# Designing a minibinder against a DUF2023 domain-containing protein

The target is a DUF2023 domain-containing protein from Chlorobiaceae.

Target sequence: MKVLIHHIYEYRKGLRSLVMHTLPARFGEEATRKLRHYGIDYHIYDFGKSHINVFFGAPECVAVVRSICASKKLKALTPEEDFVLGSMLGYDIRKQCERYLKKCESAAIADPAMHKCA

Starting minibinder sequence: GISQRDQVLLNTAIFLIVSRARRSRRGPSRRDIRKLLRRVRRLKRRYGARETNEIVRAFFRIQEARMRPADRARLARALREVLS

Computed backbone of the complex, before any changes:
Amino acid sequence: MKVLIHHIYEYRKGLRSLVMHTLPARFGEEATRKLRHYGIDYHIYDFGKSHINVFFGAPECVAVVRSICASKKLKALTPEEDFVLGSMLGYDIRKQCERYLKKCESAAIADPAMHKCA
Amino acid sequence: GISQRDQVLLNTAIFLIVSRARRSRRGPSRRDIRKLLRRVRRLKRRYGARETNEIVRAFFRIQEARMRPADRARLARALREVLS
Repeated sequence: MKVLIHHIYEYRKGLRSLVMHTLPARFGEEATRKLRHYGIDYHIYDFGKSHINVFFGAPECVAVVRSICASKKLKALTPEEDFVLGSMLGYDIRKQCERYLKKCESAAIADPAMHKCA
Repeated sequence: GISQRDQVLLNTAIFLIVSRARRSRRGPSRRDIRKLLRRVRRLKRRYGARETNEIVRAFFRIQEARMRPADRARLARALREVLS
């Protein structure tokens, strides 16, 4: 919980647009209660039995997370979805562009009908 | 340069308008286009036309594969007018 509180502070200072924080599932209610106290939008992504991912941040960023993660694993994101998620999480945009182009190149090999990437 | 926060919010806005346009038979709504253009105008005032144009084009290009050709043309035309 101390790490979550620090991430909330970073978000409130404007240093981050979206945070993903992994917690033991038993802390999920306490974590969401804290986020609601500060009026912060969030989404719980449950990928395991013992741990959860808490996404929180700007309303638009959380809306994207809900949309792209609703019924699929993070591994199944399209290159465009992966790119927007990485940018929201604060990764270097140049590195995210390189990752995007590499994913589009791999997708073109597997499915030649895919459009060329930037 | 353009702050990371402003870049992220622009990218997120473009992703959302494209997502809603895909679900709509008529493409992007006039309201969504106006909201996007207001954001781009704010960026242009703060950072200048050249920097804003570069980042808008880069982020828009990434979303092109998700758009019908007519919707892409409508959005591109609107963005060109604001960035001229």

All structures and binding outcomes described here were computed predictions, and none was measured experimentally.

## Step 1: Ala65→Arg

Ala65→Arg, in helix 3 of the binder, was predicted to stabilize the complex greatly. The starting design could not be placed on the target with confidence, whereas the mutant settled into a pose in which Arg65 formed a salt bridge with the target's Glu80. Arginine's long, positively charged side chain can reach a carboxylate that alanine cannot, and this pairing probably helped anchor the binder. The mutant became the reference.

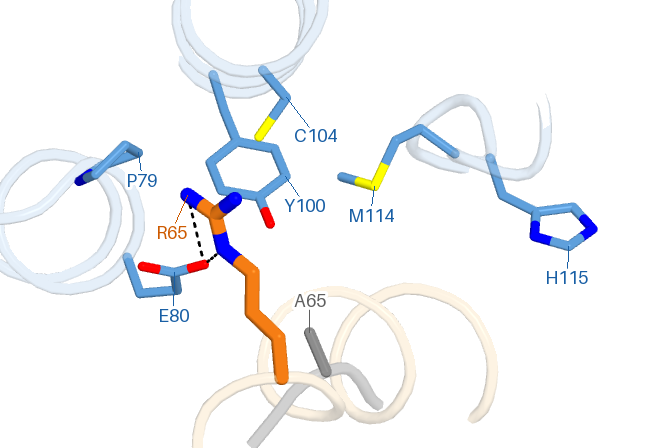
Ala65→Arg near the target's Pro79, Glu80 and Tyr100, with the old side chain in gray, the new one in orange and target residues in blue. Only one of the repeated predictions is pictured each time, with dashes for its possible hydrogen bonds; the discussion ignores those that don't recur across predictions.

## Step 2: Ala58→Asp

Ala58→Asp came out behind the reference in the prediction. In helix 3, Ala58 had just grazed Cys117 and Ala118 at the end of the target chain, and aspartate made no lasting contact. A negative charge may have been unwelcome so near the target's C-terminal carboxylate. Alanine stayed.

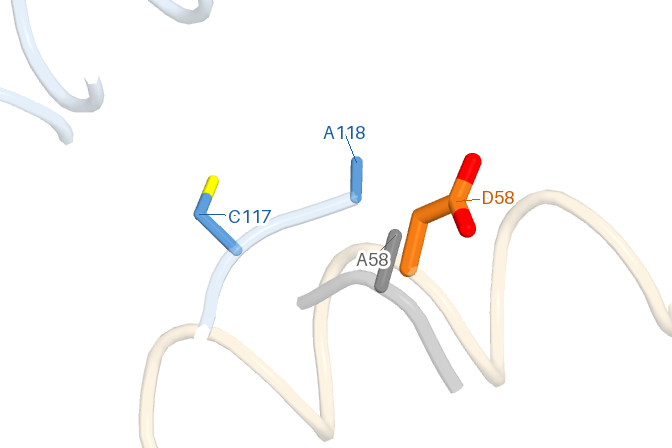
Ala58→Asp beside the target's Cys117 and Ala118.

## Step 3: Leu16→Met + Ile62→Asn + Arg65→Lys + Arg66→Ser

The combination Leu16→Met + Ile62→Asn + Arg65→Lys + Arg66→Ser was predicted to bind much more weakly, and no reliable pose remained. In the reference, Leu16 of helix 1 lay against the target's Glu60, Ala63 and Val64. On helix 3, Ile62 packed against the target's Phe83, Tyr100 and Cys117 and had a backbone hydrogen bond to Tyr100, while Arg65 and Arg66 both engaged Glu80.

Asparagine is a polar substitute for a residue nestled among aromatic rings, and serine is far shorter than arginine, but the loss could not be assigned to any one mutation. All four were dropped.

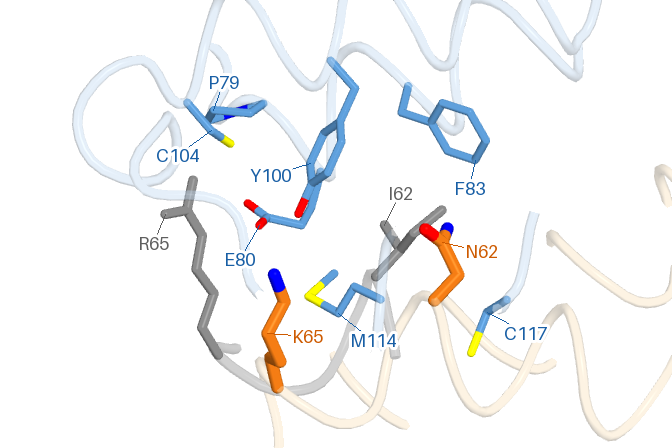
Ile62→Asn and Arg65→Lys near the target's Glu80, Phe83, Tyr100 and Cys117.

## Step 4: Leu9→Tyr

Leu9→Tyr gave a poorer predicted binder. Leu9, in helix 1, had only brushed the target's Glu60 and Cys61, and the larger tyrosine found no consistent partner. So faint a contact explained little of the decline, though the extra bulk clearly added no packing. Leucine was retained.

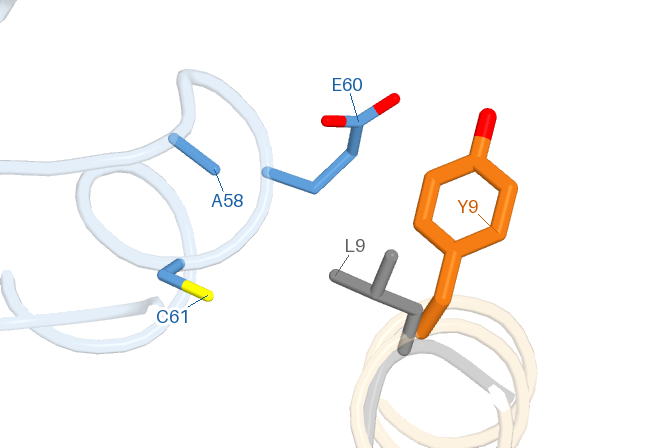
Leu9→Tyr near the target's Ala58, Glu60 and Cys61.

## Step 5: Arg66→Phe

Arg66→Phe was predicted to be strongly deleterious. Arg66 had rested against the target's Glu80, and with phenylalanine the binder lost its defined placement. Even without a salt bridge, a flexible, positive side chain plausibly suited this acidic neighbor better than a rigid, uncharged ring. The reference kept its arginine.

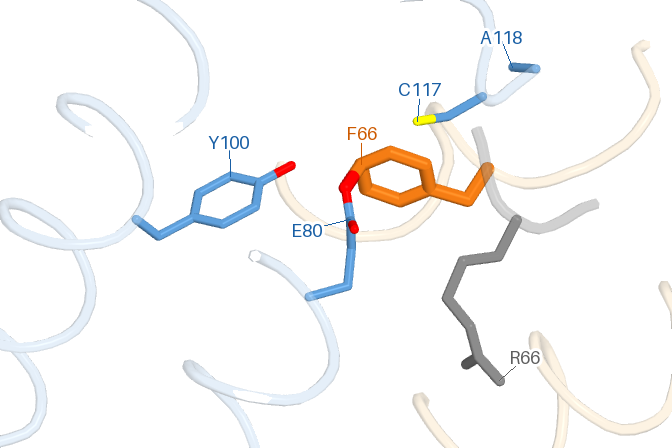
Arg66→Phe with the target's Glu80, Tyr100, Cys117 and Ala118.

## Step 6: Phe15→Gln

With Phe15→Gln, the design fell far behind in the prediction and was discarded. The ring of Phe15, on helix 1, had covered the target's Val64, Ile68, Glu81 and Val84, a largely hydrophobic patch. The glutamine variant had no dependable pose, probably because a flexible amide could not replace a broad aromatic face on that surface.

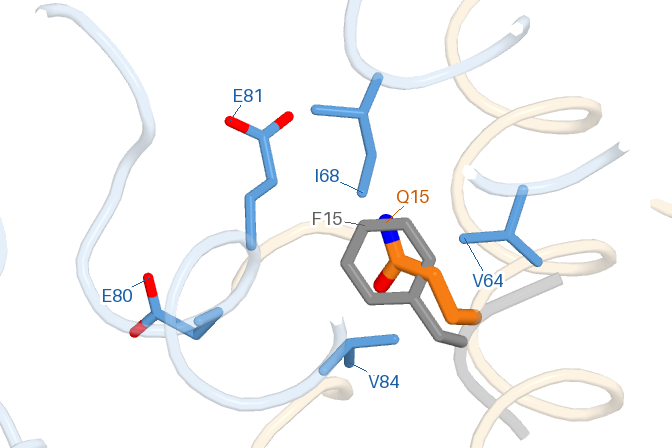
Phe15→Gln near the target's Val64, Ile68, Glu81 and Val84.

## Step 7: Ser19→Arg

Ser19→Arg was predicted to destabilize the complex severely. Ser19, further along helix 1, had made only glancing contact with the target's Ser67, yet the mutant could not be confidently docked. Losing that contact hardly accounted for the result, and there may simply have been too little room for arginine. Serine remained in place.

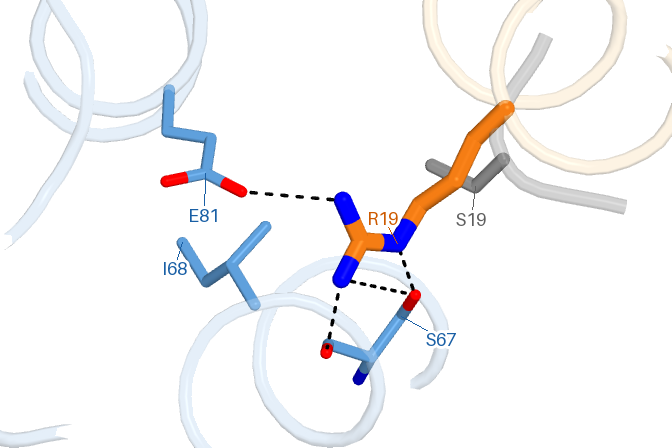
Ser19→Arg near the target's Ser67, Ile68 and Glu81.

## Step 8: Val8→Glu + Arg61→Glu + Gln63→Met + Arg66→Ile

Together, Val8→Glu + Arg61→Glu + Gln63→Met + Arg66→Ile made a much poorer predicted binder, without a settled pose. Val8 in helix 1 had packed against the target's Ser87 and Met88. In helix 3, Arg61 had no regular partner, Gln63 skimmed the target's Glu80, and Arg66 leaned on that same glutamate.

The set put a charge at a snug packing site and removed a positive one beside Glu80. Either could have hurt, but the effects were not separable, and none of the mutations was kept.

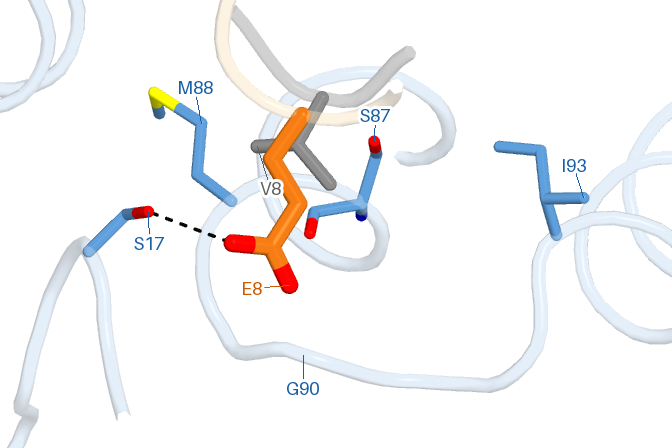
Val8→Glu near the target's Ser17, Ser87, Met88 and Ile93.

## Step 9: Val8→Ile

Val8→Ile was predicted to bind far more weakly. Isoleucine preserved the contacts with the target's Ser87 and Met88 and also reached Ser17. Nearby, however, the binder's Gln4 lost its hydrogen bond to the backbone of the target's Tyr91 and its packing against Ile93. One extra carbon may have nudged the start of helix 1 out of position, so a gain at the mutated residue came with losses a turn away. Valine stayed.

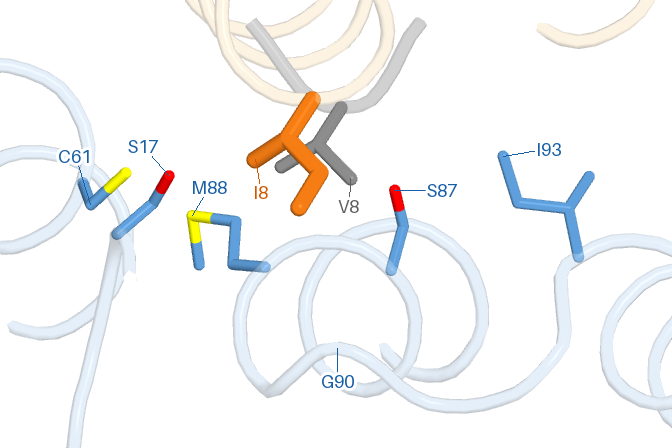
Val8→Ile with the target's Ser17, Ser87, Met88 and Ile93.

## Step 10: Val8→Asn

The prediction rated Val8→Asn highly deleterious, and it too was set aside. Where valine had fitted against the target's Ser87 and Met88, asparagine left the binder with no trustworthy pose. Asparagine is close to valine in size but polar, while isoleucine is nonpolar but larger. Taken together, the variants suggested that this site needed both small size and hydrophobic character.

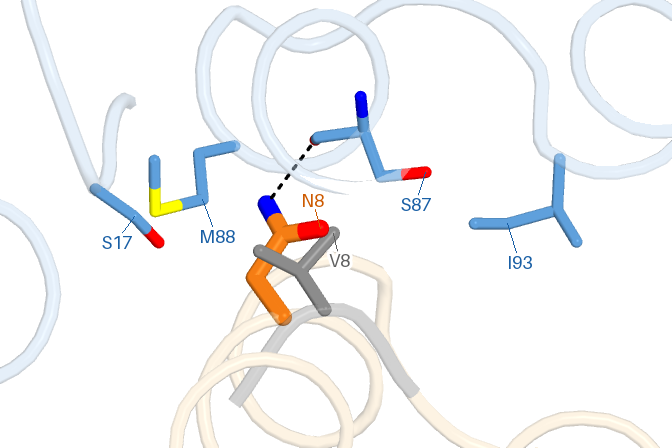
Val8→Asn near the target's Ser17, Ser87, Met88 and Ile93.

## Step 11: Gln4→Trp

Gln4→Trp came out well behind in the prediction, with the binder's position left uncertain. Near the start of helix 1, Gln4 had hydrogen-bonded to the backbone of the target's Gly90 and Tyr91 and packed against Ile93. A slim side chain tipped with an amide is well suited to the exposed backbone of a loop, and the bulky indole probably could not take its place. Glutamine was retained.

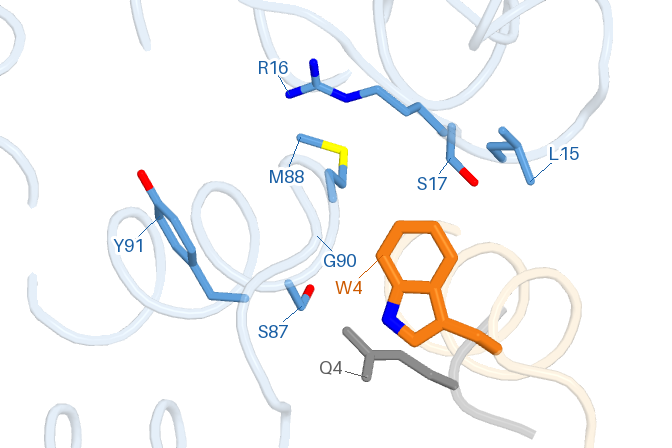
Gln4→Trp near the target's Ser17, Met88, Gly90 and Tyr91.

## Step 12: Arg65→Glu

Arg65→Glu was predicted to destabilize the complex by a wide margin. It replaced the salt-bridge partner of the target's Glu80 with a like charge, and no convincing pose emerged. Since alanine had also failed to give one, the absence of arginine may have been enough, with repulsion as a possible added cost. Arg65 stayed in the reference.

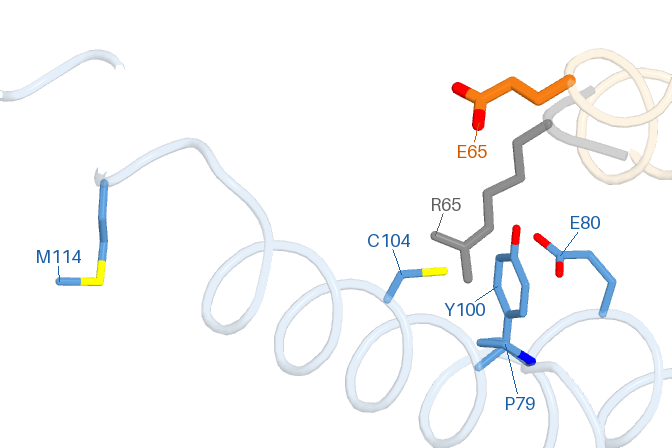
Arg65→Glu near the target's Pro79, Glu80 and Tyr100.

## Step 13: Gln7→Ile + Asn11→Ser + Thr12→Ile + Arg61→Glu

The variant Gln7→Ile + Asn11→Ser + Thr12→Ile + Arg61→Glu was predicted to bind much more weakly and could not be reliably positioned. Along helix 1, Gln7 had lain against the target's Ile93, Asn11 had touched Phe83 and hydrogen-bonded to Ser87, and Thr12 had packed against Glu60, Cys61 and Met88. Arg61 in helix 3 had no persistent contact.

Reshaping three neighboring contact residues may have spoiled the fit of helix 1, although the charge reversal at position 61 could also have contributed. The whole set was rejected.

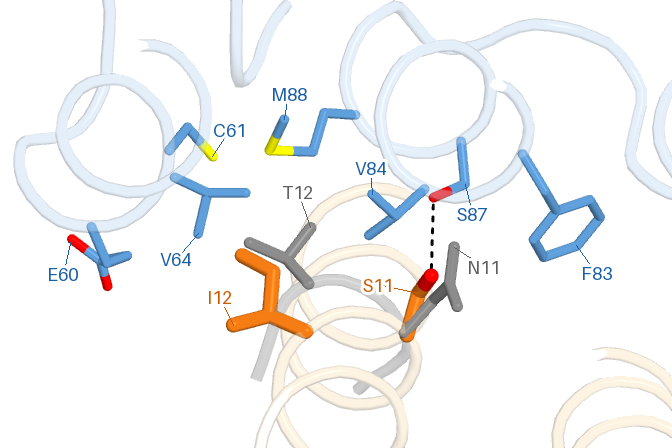
Thr12→Ile and Asn11→Ser near the target's Glu60, Cys61, Phe83, Ser87 and Met88.

## Step 14: Thr12→Ala

Thr12→Ala was predicted to bind more tightly and became the new reference. Alanine kept the contact with the target's Glu60 but gave up those with Cys61 and Met88, and the binder's Gln4 lost its hydrogen bond to the backbone of the target's Gly90. The contacts alone therefore did not explain the gain. Alanine favors a helix more than the β-branched threonine does, and its smaller size may also have eased a tight spot.

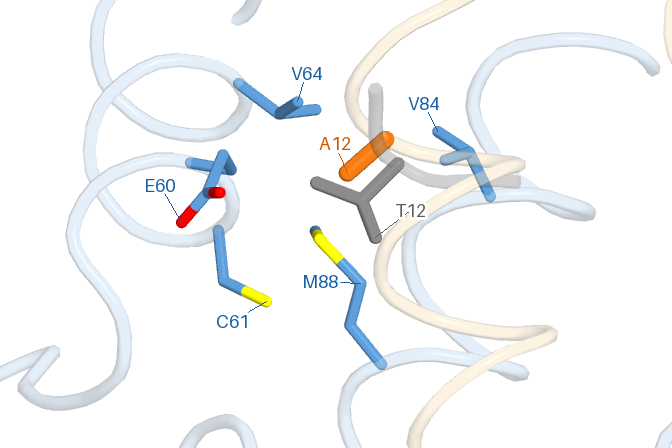
Thr12→Ala with the target's Glu60, Cys61, Val64 and Met88.

## Step 15: Leu16→Tyr

Leu16→Tyr produced a far poorer predicted binder than the updated reference. Leucine had spanned the target's Glu60, Ala63 and Val64, while tyrosine reached only Ala63. The binder's Gln4 regained its hydrogen bond to the target's Gly90, which was not enough to compensate. Leucine's compact, branched shape seemed to match this patch better than a long, flat ring, and it was kept.

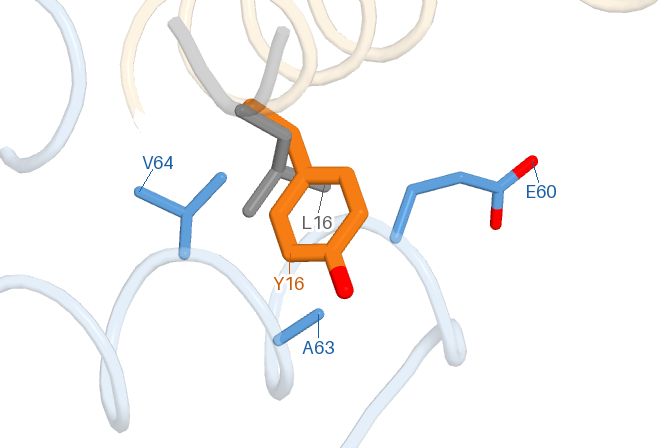
Leu16→Tyr beside the target's Glu60, Ala63 and Val64.

## Step 16: Asn11→Leu

Asn11→Leu was predicted to be beneficial and was carried into the reference. Asparagine had packed against the target's Phe83 and Val84 and hydrogen-bonded to Ser87. Leucine held on to the packing but could not make the hydrogen bond, and the binder's Val8 also lost touch with the target's Ser87. Against two hydrophobic residues, a nonpolar side chain was apparently worth more than the polar interaction, perhaps because burying an amide means stripping away its water.

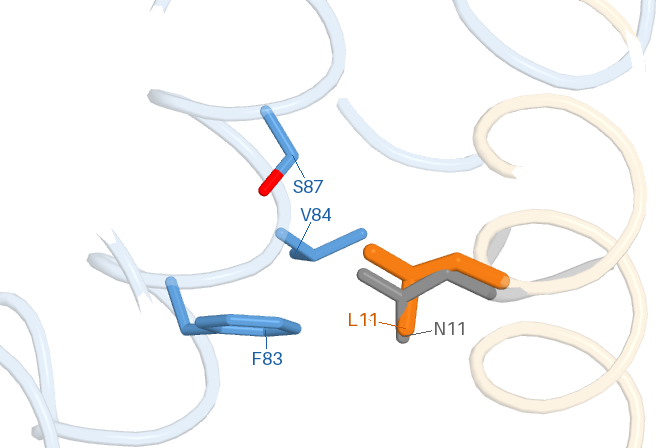
Asn11→Leu with the target's Phe83, Val84 and Ser87.

## Step 17: Arg66→Met

Arg66→Met came out behind in the prediction and was not adopted. Methionine packed against the target's Glu80 just as arginine had, so the contacts did not distinguish them. It offers a similarly long, flexible chain without the charge, which suggested that attraction to the glutamate was part of arginine's value.

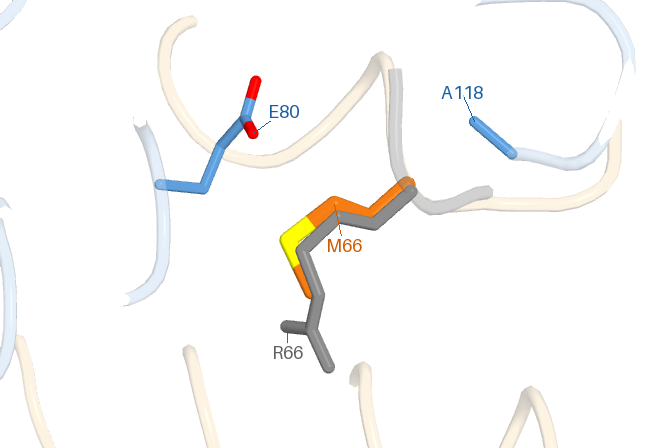
Arg66→Met near the target's Glu80 and Ala118.

## Step 18: Ala13→Ser + Phe15→Tyr + Val56→Ala + Arg61→Phe

The set Ala13→Ser + Phe15→Tyr + Val56→Ala + Arg61→Phe was predicted to stabilize the complex, and all four mutations entered the reference. In helix 1, Ser13 lightly touched the target's Glu60, where alanine had made no regular contact. Tyr15 kept the ring packing on the target's Val64, Ile68 and Val84 but no longer met Glu81. The binder's Val8 also picked up the target's Ser17.

In helix 3, position 56 had no steady partner before or after, whereas Phe61 packed against the target's Lys116 and Cys117, which arginine had not engaged. That new surface was a plausible source of the gain, but no mutation in the set was tested alone.

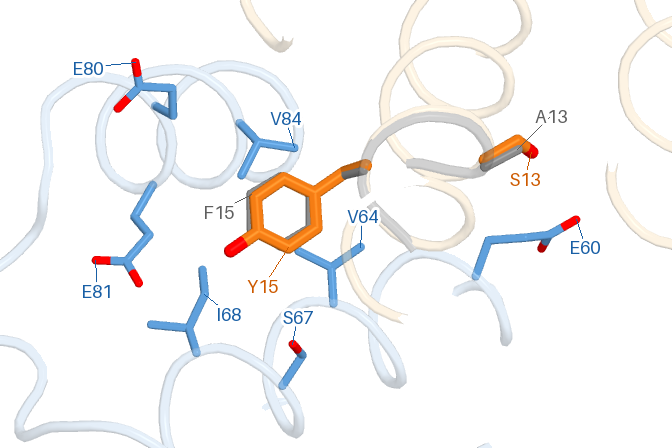
Phe15→Tyr and Ala13→Ser near the target's Glu60, Val64, Ile68 and Val84.

## Step 19: Arg66→Met

Applied to this newer reference, Arg66→Met was again predicted to bind more weakly. Methionine still lay against the target's Glu80, the binder's Ser19 gained a hydrogen bond to the target's Ser67, and its Gln63 came to rest on the target's Val84. However, the binder lost both the Arg65 salt bridge to Glu80 and the Ile62 backbone hydrogen bond to the target's Tyr100. Arg66 may thus have helped hold helix 3 where its neighbors could make those interactions, and it was retained.

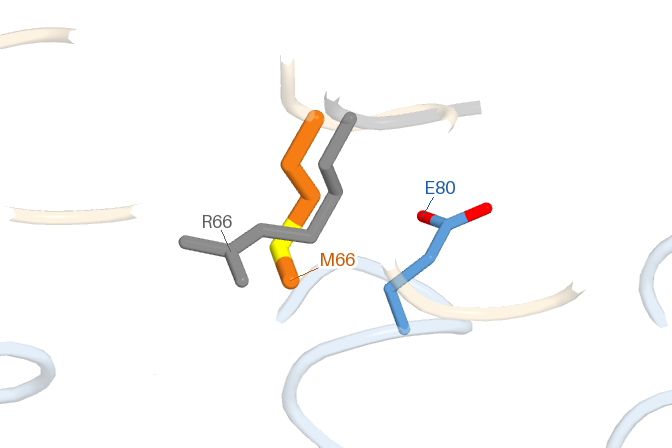
Arg66→Met beside the target's Glu80.

## The final design

The best design was the one from step 18, with a confidently modelled interface and much tighter predicted binding than the start. It carried Asn11→Leu + Thr12→Ala + Ala13→Ser + Phe15→Tyr + Val56→Ala + Arg61→Phe + Ala65→Arg.

Final sequence: GISQRDQVLLLASIYLIVSRARRSRRGPSRRDIRKLLRRVRRLKRRYGARETNEIARAFFFIQERRMRPADRARLARALREVLS

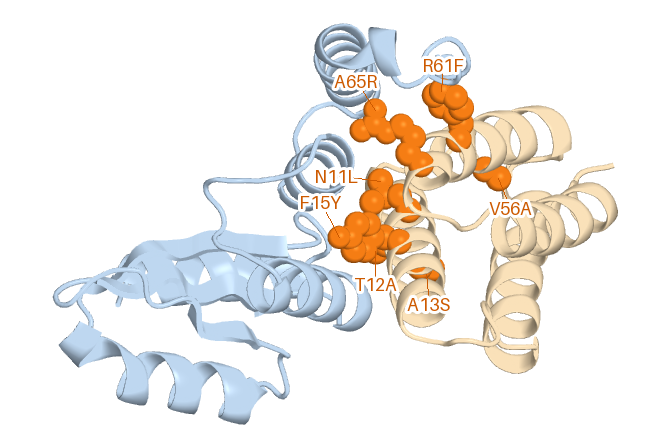
The final complex, with the target in pale blue, the binder in pale orange and side chains that differ from the start as orange spheres.

## What this target wants from a binder

The predictions favored a closely fitted, mostly nonpolar face on binder helix 1. They preferred valine at position 8 against the target's Met88, leucine at 11 on Phe83 and Val84, and a small alanine at 12 beside Glu60. Position 15 suited an aromatic ring over the target's Val64, Ile68 and Val84, and 16 a leucine against Ala63 and Val64. At the start of the helix, Gln4 supplied a hydrogen bond to the target's Tyr91 backbone and joined Gln7 against Ile93.

On helix 3, the predictions favored arginine at both 65 and 66, next to the target's Glu80, and Arg65 brought the only large gain. Hydrophobic packing came from the binder's Phe59 on the target's Phe83 and Ile93, Ile62 on Phe83 and Tyr100, and Phe61 on Lys116 and Cys117. From helix 2, Arg39 formed a salt bridge with the target's Glu60. These last four binder residues were supported by the modelled structure, but none was mutated on its own.

The predictions disfavored bulkier side chains at binder positions 4, 8, 9, 16 and 19, polar amides at 8 and 15, acidic residues at 58 and 65, and loss of the positive charge at 66. Matching the size and polarity of each site appeared to matter more than adding contacts.